# Side-chain swaps in an antibody Fv against a bacterial antitoxin subunit

The target is the antitoxin subunit of a bacterial toxin-antitoxin system. Its binding site is largely helical and mixes hydrophobic, polar and charged side chains.

Target sequence: MLQLIDIKLEIDRHIKRIEAILPDIQNWLPLQKEDLDDTEKVKTIDSFIYRFTKIQDKMGEKLFPAVLKEFQEYKPNMPLIDVLNKLEKFELIDNVDMWIDFRKLRNNLTHDYPDNEAEIIETINLSITTYFKMKNIYLKMLNATGVY

Starting Fv: VH: DVQLQESGPSLVKPSQTLSLTCSVTGDSVTARAISWIRKFPGNRLEYMGYVLNSELKSYNPSLKSRISITRDTSKNQYYLDLNSVTTEDTATYYCANVDGVYWGQGTLVTVSA VL: DIVLTQSPATLSVTPGNSVSLSCRASQSVETALHWYQQKSHESPRLLIKYASILVSGIPSRFSGSGSGTDFTLSINSVETEDFGMYFCQQVSSSPDTFGGGTKLEIK

The predicted pose of the binder on its target:
């Protein structure tokens, strides 16, 4: 319980930062190649990417194991895929493949292709909707464990 | 300026594989995140899945055992394969970018014996 | 899956009048809701993204409002070109889902 509260406080900080800038990003969508020439837009987008990756990392690395631990289903050194399969079995996430897809998206957001602006732009555009899907999972986990 | 166009057969027999192509033109950037959406008779829309330029994919869980979305970067083409079709798969099939801003014209596929 | 319920199913209106179309979600989608128009024999056209943001090139007589579970698309002074189907889409939870649509037709 205390571990979950500390994890929640960490994740909530990133969510607050994202939601302060999210309306600006949403007005710019879909991002175009020319938007990458605007220094203020790039700063805002980089802040979103940073916070998005931090939320996803904290959820996968800390929140999901801690949720299983609250249900006495966590074993030391449990691989992430086994954590996800148990969460799905208990209906705490709807689909393991969805989370794996979110991780792949996060990895693509950190990909540095100087000459592949289309890939990074499309990845950023998709990440905005993915943020809502991640947040929905986060809120379900909080509700299931009684942490507000 | 981006344009999308679906192509493929208009009639498929039950138990066969429905195969469609989305051709993308008019964009100096050669890859877009492309999704497939279908509209059933009676105006019900269903999101099927997407593929990114990096080959990252996501599928609607209801279709996961039957669907494959792929791409060919050299041709700017995106492919939908839906296996083991039934008459319930009769629909107009669209490709669109994942933002919903660009859509193809749609292609009606009828599944009938 | 999140169910989106659109009402009314059909709305008859005289051009020049204003209308509101409803979309209700079975659980909160926050602001992750889009609105599309689809005219006969055409592809869907994105009108409103994220509940209230008007898409570039869409006439200002269209507007969106709402958050959570209840959303409204408003059309001020309906024009003859506005007749067709209107769909909402949620992007808050996988899989994405669409409403059943509202048909806007001439009275």
């Amino acid at each position: 319980m205390l571990q979950l509260i500390d994890i929640k406080l960490e994740i909530d900080r990133h969510i607050k930062r994202i939601e302060a800038i999210l309306p600006d990003i949403q007005n710019w969508l879909p991002l175009q190649k020319e938007d990458l020439d605007d220094t203020e837009k790039v700063k805002t987008i980089d802040s979103f990417i940073y916070r998005f990756t931090k939320i996803q990392d904290k959820m996968g690395e800390k929140l999901f194991p801690a949720v299983l631990k609250e249900f006495q289903e966590y074993k030391p050194n449990m691989p992430l895929i086994d954590v996800l399969n148990k969460l799905e079995k208990f209906e705490l996430i709807d689909n393991v493949d969805m989370w794996i897809d979110f991780r792949k998206l996060r990895n693509n957001l950190t990909h540095d292709y100087p000459d592949n602006e289309a890939e990074i732009i499309e990845t950023i555009n998709l990440s905005i909707t993915t943020y809502f899907k991640m947040k929905n999972i986060y809120l379900k986990m909080l509700n299931a464990t009684g942490v507000y | 300026d981006v344009q999308l166009q679906e192509s493929g057969p208009s009639l498929v027999k039950p138990s066969q594989t429905l195969s469609l192509t989305c051709s993308v033109t008019g964009d100096s950037v050669t890859a877009r995140a492309i999704s497939w959406i279908r509209k059933f008779p009676g105006n019900r829309l269903e999101y099927m899945g997407y593929v990114l330029n990096s080959e990252l994919k996501s599928y609607n869980p209801s279709l996961k055992s039957r669907i494959s979305i792929t791409r060919d970067t050299s041709k700017n083409q995106y492919y939908l394969d839906l296996n083991s079709v039934t008459t319930e798969d009769t629909a107009t099939y669209y490709c669109a970018n994942v933002d919903g801003v660009y859509w193809g014209q749609g292609t009606l596929v009828t599944v009938s014996a | 899956d999140i169910v989106l319920t659109q009402s009314p199913a059909t709305l008859s209106v005289t051009p020049g009048n204003s209308v509101s179309l409803s979309c209700r979600a079975s659980q909160s989608v926050e602001t992750a809701l889009h609105w599309y128009q689809q005219k006969s024999h055409e592809s869907p056209r994105l009108l409103i993204k994220y509940a209230s943001i008007l898409v570039s090139g869409i006439p200002s007589r269209f507007s969106g409002s709402g958050s959570g579970t209840d959303f409204t698309l408003s059309i001020n002074s309906v024009e003859t070109e506005d007749f067709g189907m209107y769909f909402c889409q949620q992007v808050s939870s996988s899989p994405d889902t669409f409403g059943g649509g509202t048909k806007l037709e001439i009275k």

Numbering is sequential along each chain and follows no antibody scheme. Binder residues are marked VH or VL, and unmarked residues are the target's. Each candidate derives from the incumbent, the best design so far, and is compared with it. All structures are predicted, and the binding outcomes are computed from them rather than measured.

## VH A33D + VL Y50I

Set against the incumbent, this candidate is predicted to bind far worse. VL Y50 originally rests against Q26, L29, I128 and F132, while VH A33 grazes E122. The candidate cannot be placed reliably. Losing the ring or putting an acid beside E122 could each be responsible.

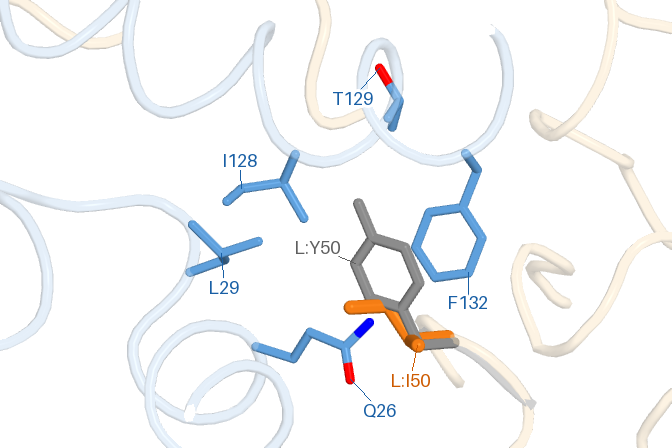
VL Y50I overlaid on the incumbent's pose near Q26, L29, I128 and F132, with the old side chain gray, the new one orange and target residues blue. In every panel, a dashed line is a polar contact in that particular model; the text goes by what most predictions agree on, which may be fewer bonds.

## VH N53Q + VL Y50H

Carrying these swaps, the binder forms a much weaker modelled interaction than the incumbent. VH N53 lies against E119 beforehand, and no dependable pose emerges afterward. Histidine may cover the hydrophobic patch less well than tyrosine, but the longer glutamine could also contribute.

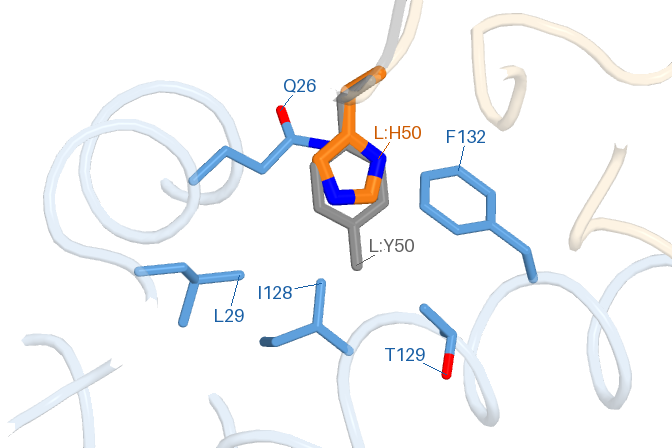
VL Y50H beside Q26, L29, I128 and F132.

## VH R32Y + VL S92E

With this pair, predicted binding is severely impaired. In the incumbent, VH R32 forms a salt bridge with E122, and VL S92 shares a backbone hydrogen bond with K133. The new arrangement is uncertain, although tyrosine cannot keep that charge pair and glutamate may crowd CDR-L3.

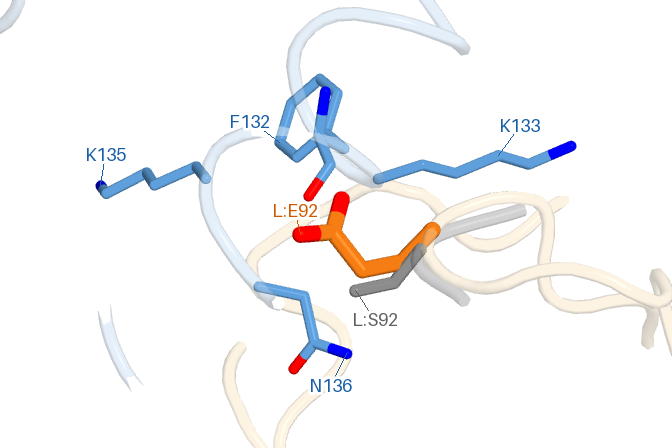
VL S92E overlaid on the incumbent's pose near F132, K133 and N136.

## VL S93D

In silico, VL S93D should sharply lower affinity. The serine hydrogen-bonds to N136, and replacing it is enough to leave the complex without a reliable pose. Repulsion between the new carboxylate and nearby D94 is a plausible cause.

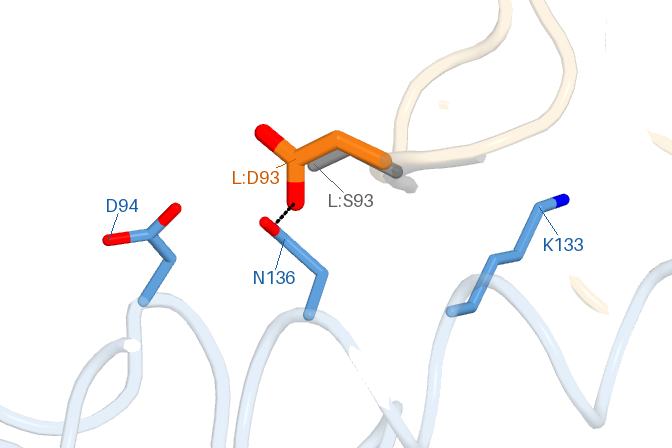
VL S93D with D94, K133 and N136.

## VH S28N

Set against the incumbent, VH S28N is indistinguishable in predicted binding. The serine only brushes K33, and asparagine finds no lasting partner, suggesting a peripheral position. The starting design remains the incumbent.

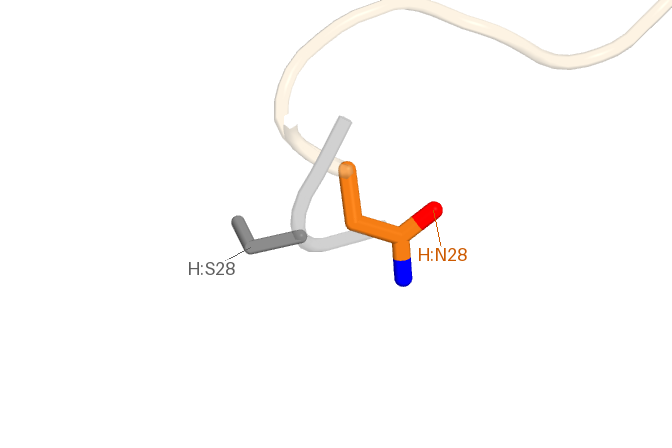
VH S28N, with the old binder overlaid on the new pose and no target residue close enough to draw.

## VH L56S

Carrying VH L56S, the binder forms a stronger predicted interaction. This CDR-H2 leucine lies against K104 and L105, whereas serine hydrogen-bonds to N108. Nearby, VH S58 settles against D101. A small polar group appears to suit this partly polar surface, and the swap is carried forward.

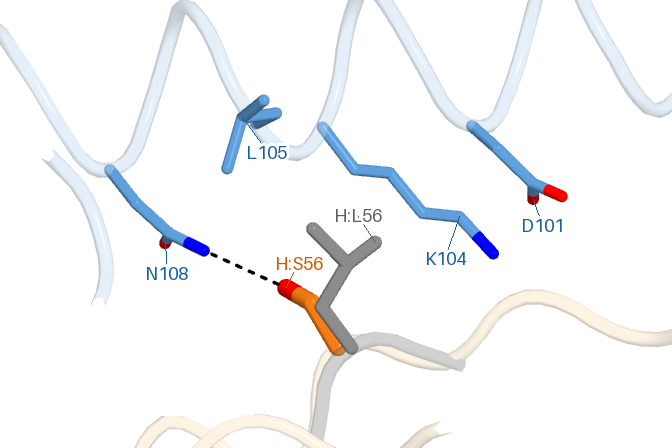
VH L56S with D101, K104, L105 and N108.

## VL Y50G + VL I53Y

With these swaps, computed binding is greatly impaired. VL Y50 covers Q26, L29, I128, T129 and F132 in the incumbent, and VL I53 meets Q26. No convincing pose results. Glycine probably leaves a gap that the neighbouring new tyrosine cannot fill.

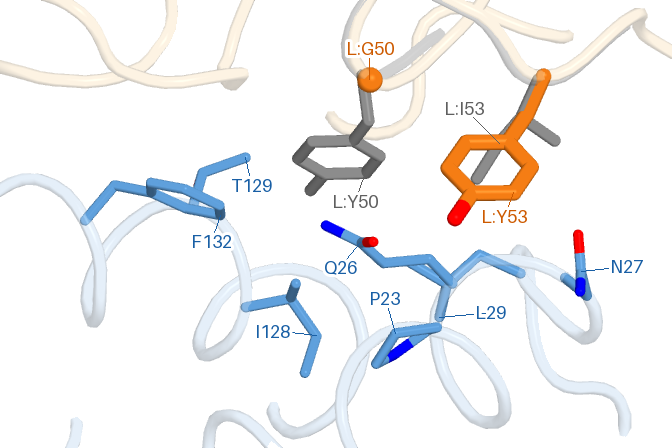
VL Y50G + VL I53Y overlaid on the incumbent's pose near Q26, N27, L29 and F132.

## VL A32K + VL S94E

In silico, this pair should lower affinity substantially. VL A32 sits against F132 and VL S94 against M98, but their replacements cannot be located with confidence. Both swaps bring a long, charged side chain to a hydrophobic contact, so either could be costly.

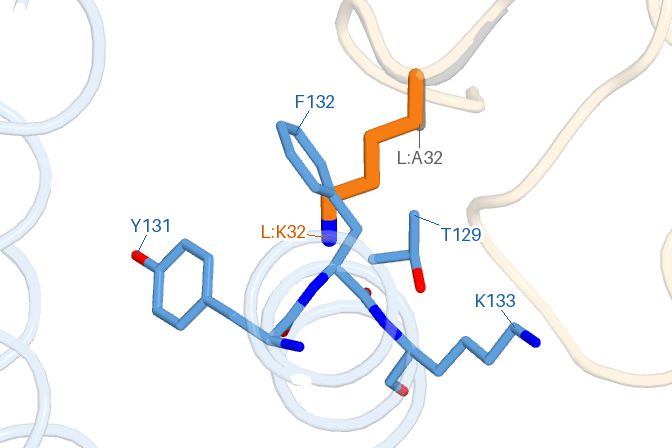
VL A32K overlaid on the incumbent's pose near T129, F132 and K133.

## VH A33Y + VL E30L

Compared with the incumbent, this candidate shows superior predicted binding. VL L30 gives up the glutamate's salt bridge to K135 but lies across F132, K135 and N136. VH Y33 reaches L126 and makes a backbone hydrogen bond with E122, which alanine only grazes. VL S28 and VL S92 also gain backbone hydrogen bonds with N136. Broader packing may outweigh the lost charge pair, though neither swap is tested alone. Both are carried forward.

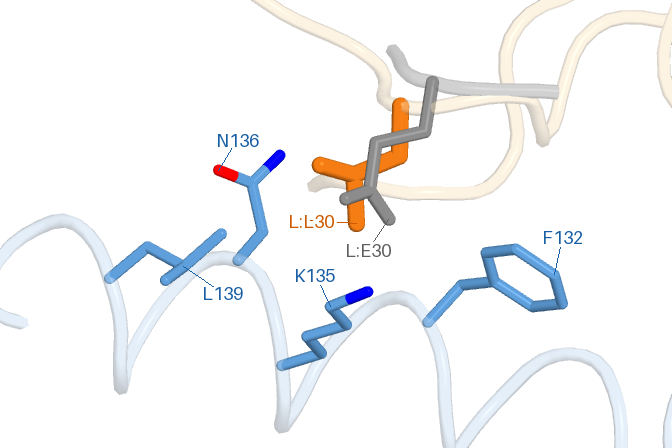
VL E30L with F132, K135, N136 and L139.

## VH N53K + VL A32M

Carrying this pair, the binder is expected to interact far more weakly. The incumbent's VH N53 hydrogen-bonds to E119 and its VL A32 abuts F132, while the candidate has no trustworthy pose. Limited room beside F132 would fit both the methionine and earlier lysine results, but each involves a second swap.

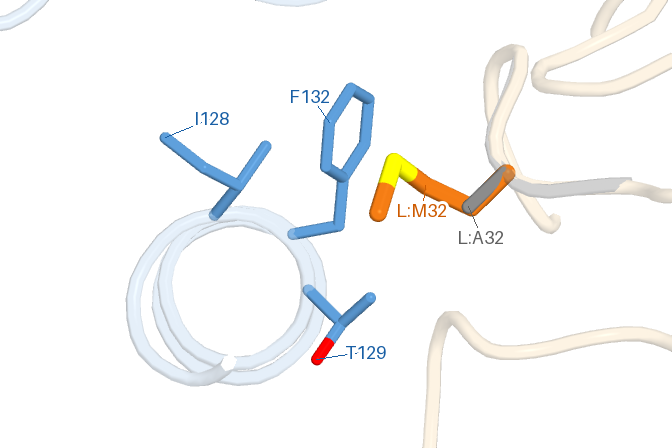
VL A32M overlaid on the incumbent's pose near I128, T129 and F132.

## VH Y33Q + VL S28N

With these swaps, modelled binding is impaired. VH Q33 still touches E122 but loses the tyrosine's hydrogen bond and its contact with L126. VL N28 keeps the backbone bond with N136, yet VL L30 loses its packing there and VL S92 its backbone bond. The link from VH S56 to N108 also disappears, so the cost may be spread across both chains.

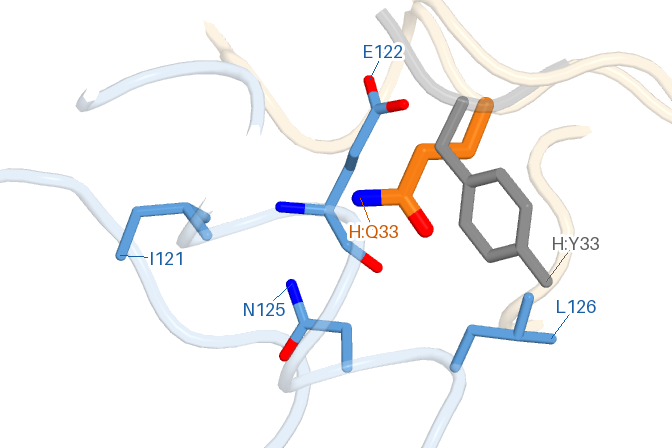
VH Y33Q with I121, E122, N125 and L126.

## VH E55A

In silico, VH E55A should leave affinity essentially unaltered. Glutamate and alanine both just skim K104, which suggests that this side chain contributes little. The swap is not kept.

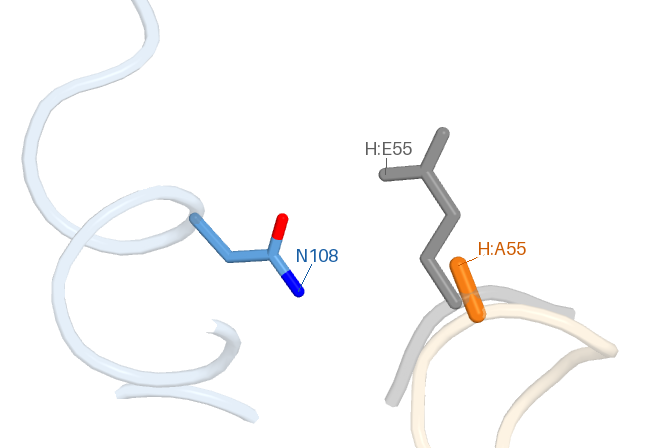
VH E55A near N108.

## VH S58A + VL T31R

Set against the incumbent, this candidate has inferior predicted binding. VH A58 lacks the hydroxyl that bonds to D101, and hydrogen bonds from VH N53 to E119 and VH S56 to N108 also vanish. VL R31, like the threonine, hardly reaches F132. A loosened CDR-H2 is a plausible explanation, though an effect of the arginine is not excluded.

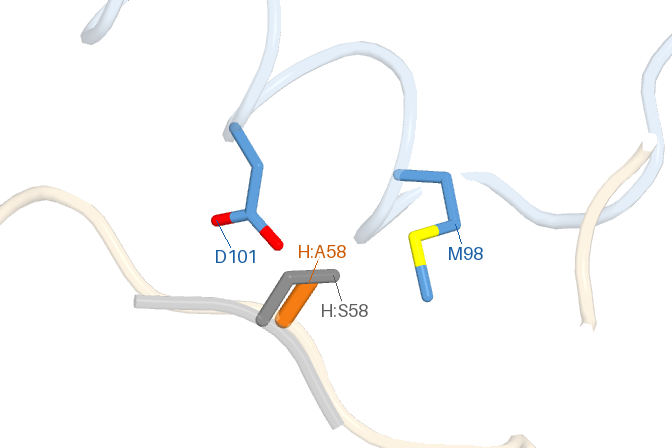
VH S58A with M98 and D101.

## VH S58R + VL S94W

Carrying these swaps, the binder forms a far weaker computed interaction. VH R58 replaces the hydrogen bond to D101 with a salt bridge and touches M98. VL W94 leans on K133, abandoning the serine's M98 contact and backbone bond with D94. Several other VH contacts rearrange, suggesting that the added bulk shifts the Fv despite the new charge pair.

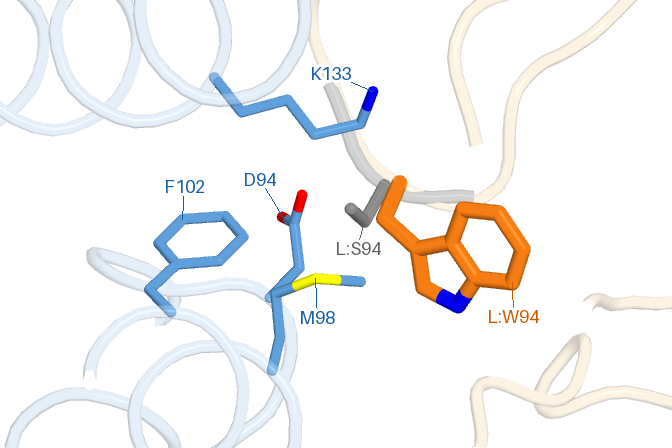
VL S94W with D94, M98, F102 and K133.

## VH Y33A + VL S92G

With this pair, predicted binding is improved. The restored VH A33 touches E122 but gives up the tyrosine's other contacts. VL G92 retains the backbone bond with N136 while shedding the serine's additional bond there and its contact with F132. Elsewhere, VH S54 regains a hydrogen bond to N108 and VL Y50 meets T129. The local losses do not explain the gain, although smaller residues may let the Fv seat better. Both swaps are carried forward.

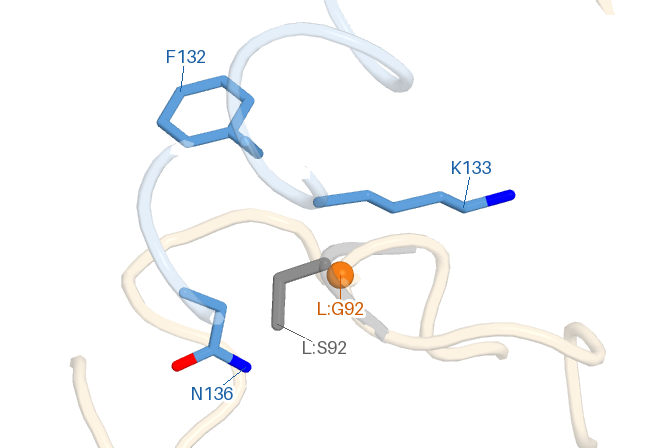
VL S92G with F132, K133 and N136.

## VL Y50M + VL I53T

In silico, these swaps should make little difference to affinity. VL M50 keeps only F132 from the tyrosine's broad footprint, which includes hydrogen bonds to N125, and VL T53 lets go of Q26. VH R32 gains a salt bridge with E122, but the contacts do not clearly explain this tolerance. The incumbent stays.

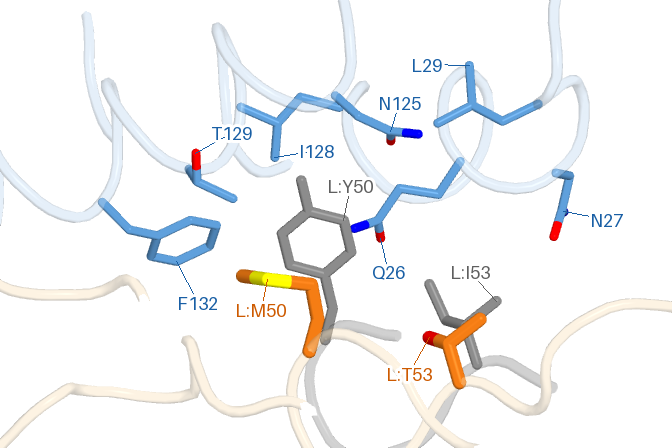
VL Y50M + VL I53T with Q26, N125, I128 and F132.

## VH S58D + VL Y50F

Compared with the incumbent, this candidate is about equal in predicted binding. VL F50 loses the hydrogen bonds to N125 but covers Q26, L29, I128 and F132. VH D58 trades a hydrogen bond for a like-charge approach to D101. New packing of VH A33 and VH V98 against L126 may compensate. Neither swap is kept.

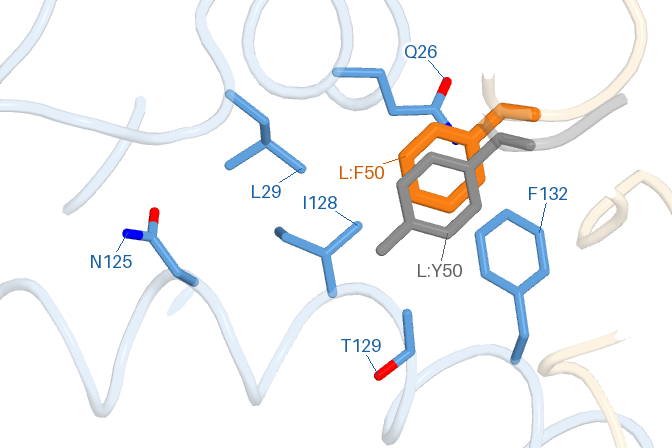
VL Y50F with Q26, L29, N125, I128 and F132.

## VH L56S + VL E30L + VL S92G

The best design overall carries these three net swaps and is predicted to bind far better than the start, with a confidently modelled interface.

Final Fv: VH: DVQLQESGPSLVKPSQTLSLTCSVTGDSVTARAISWIRKFPGNRLEYMGYVLNSESKSYNPSLKSRISITRDTSKNQYYLDLNSVTTEDTATYYCANVDGVYWGQGTLVTVSA VL: DIVLTQSPATLSVTPGNSVSLSCRASQSVLTALHWYQQKSHESPRLLIKYASILVSGIPSRFSGSGSGTDFTLSINSVETEDFGMYFCQQVGSSPDTFGGGTKLEIK

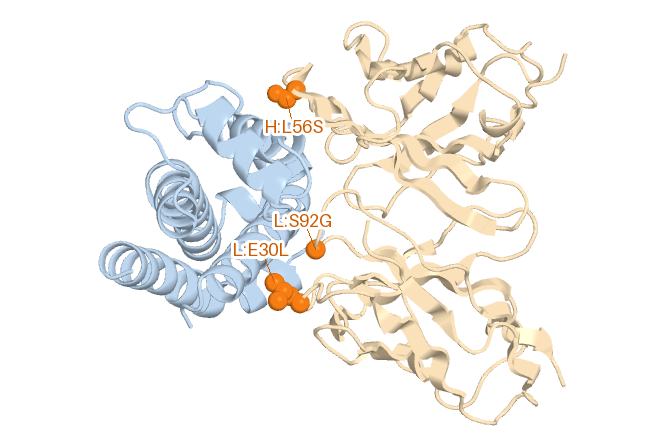
The final complex, with the target pale blue, the binder pale orange and side chains that differ from the start as orange spheres.

The predictions favor nonpolar cover around F132, supplied by VL L30, a small VL A32 and VL Y50. Phenylalanine or methionine can replace that tyrosine in the later, paired swaps. Isoleucine, histidine and glycine accompany large losses in earlier designs, though none is tested alone. In CDR-L3, small uncharged residues are preferred: VL G92 at N136, VL S93 at D94 and VL S94 at M98.

In CDR-H2, the favored side chains are short hydrogen-bond partners, with VH S54 and VH S56 facing N108 and VH S58 facing D101. VH L56S is the only predicted gain traced to a single swap. VH R32 and VH A33 lie against E122, VH Y50 covers L126, and salt bridges join VH K64 to D97 and VL D96 to K133.

The clearest change to avoid is an acid in place of VL S93. On the less direct evidence of paired swaps, the predictions also disfavor bulky or charged residues at VL positions 32, 92 and 94, and longer side chains in place of VH N53.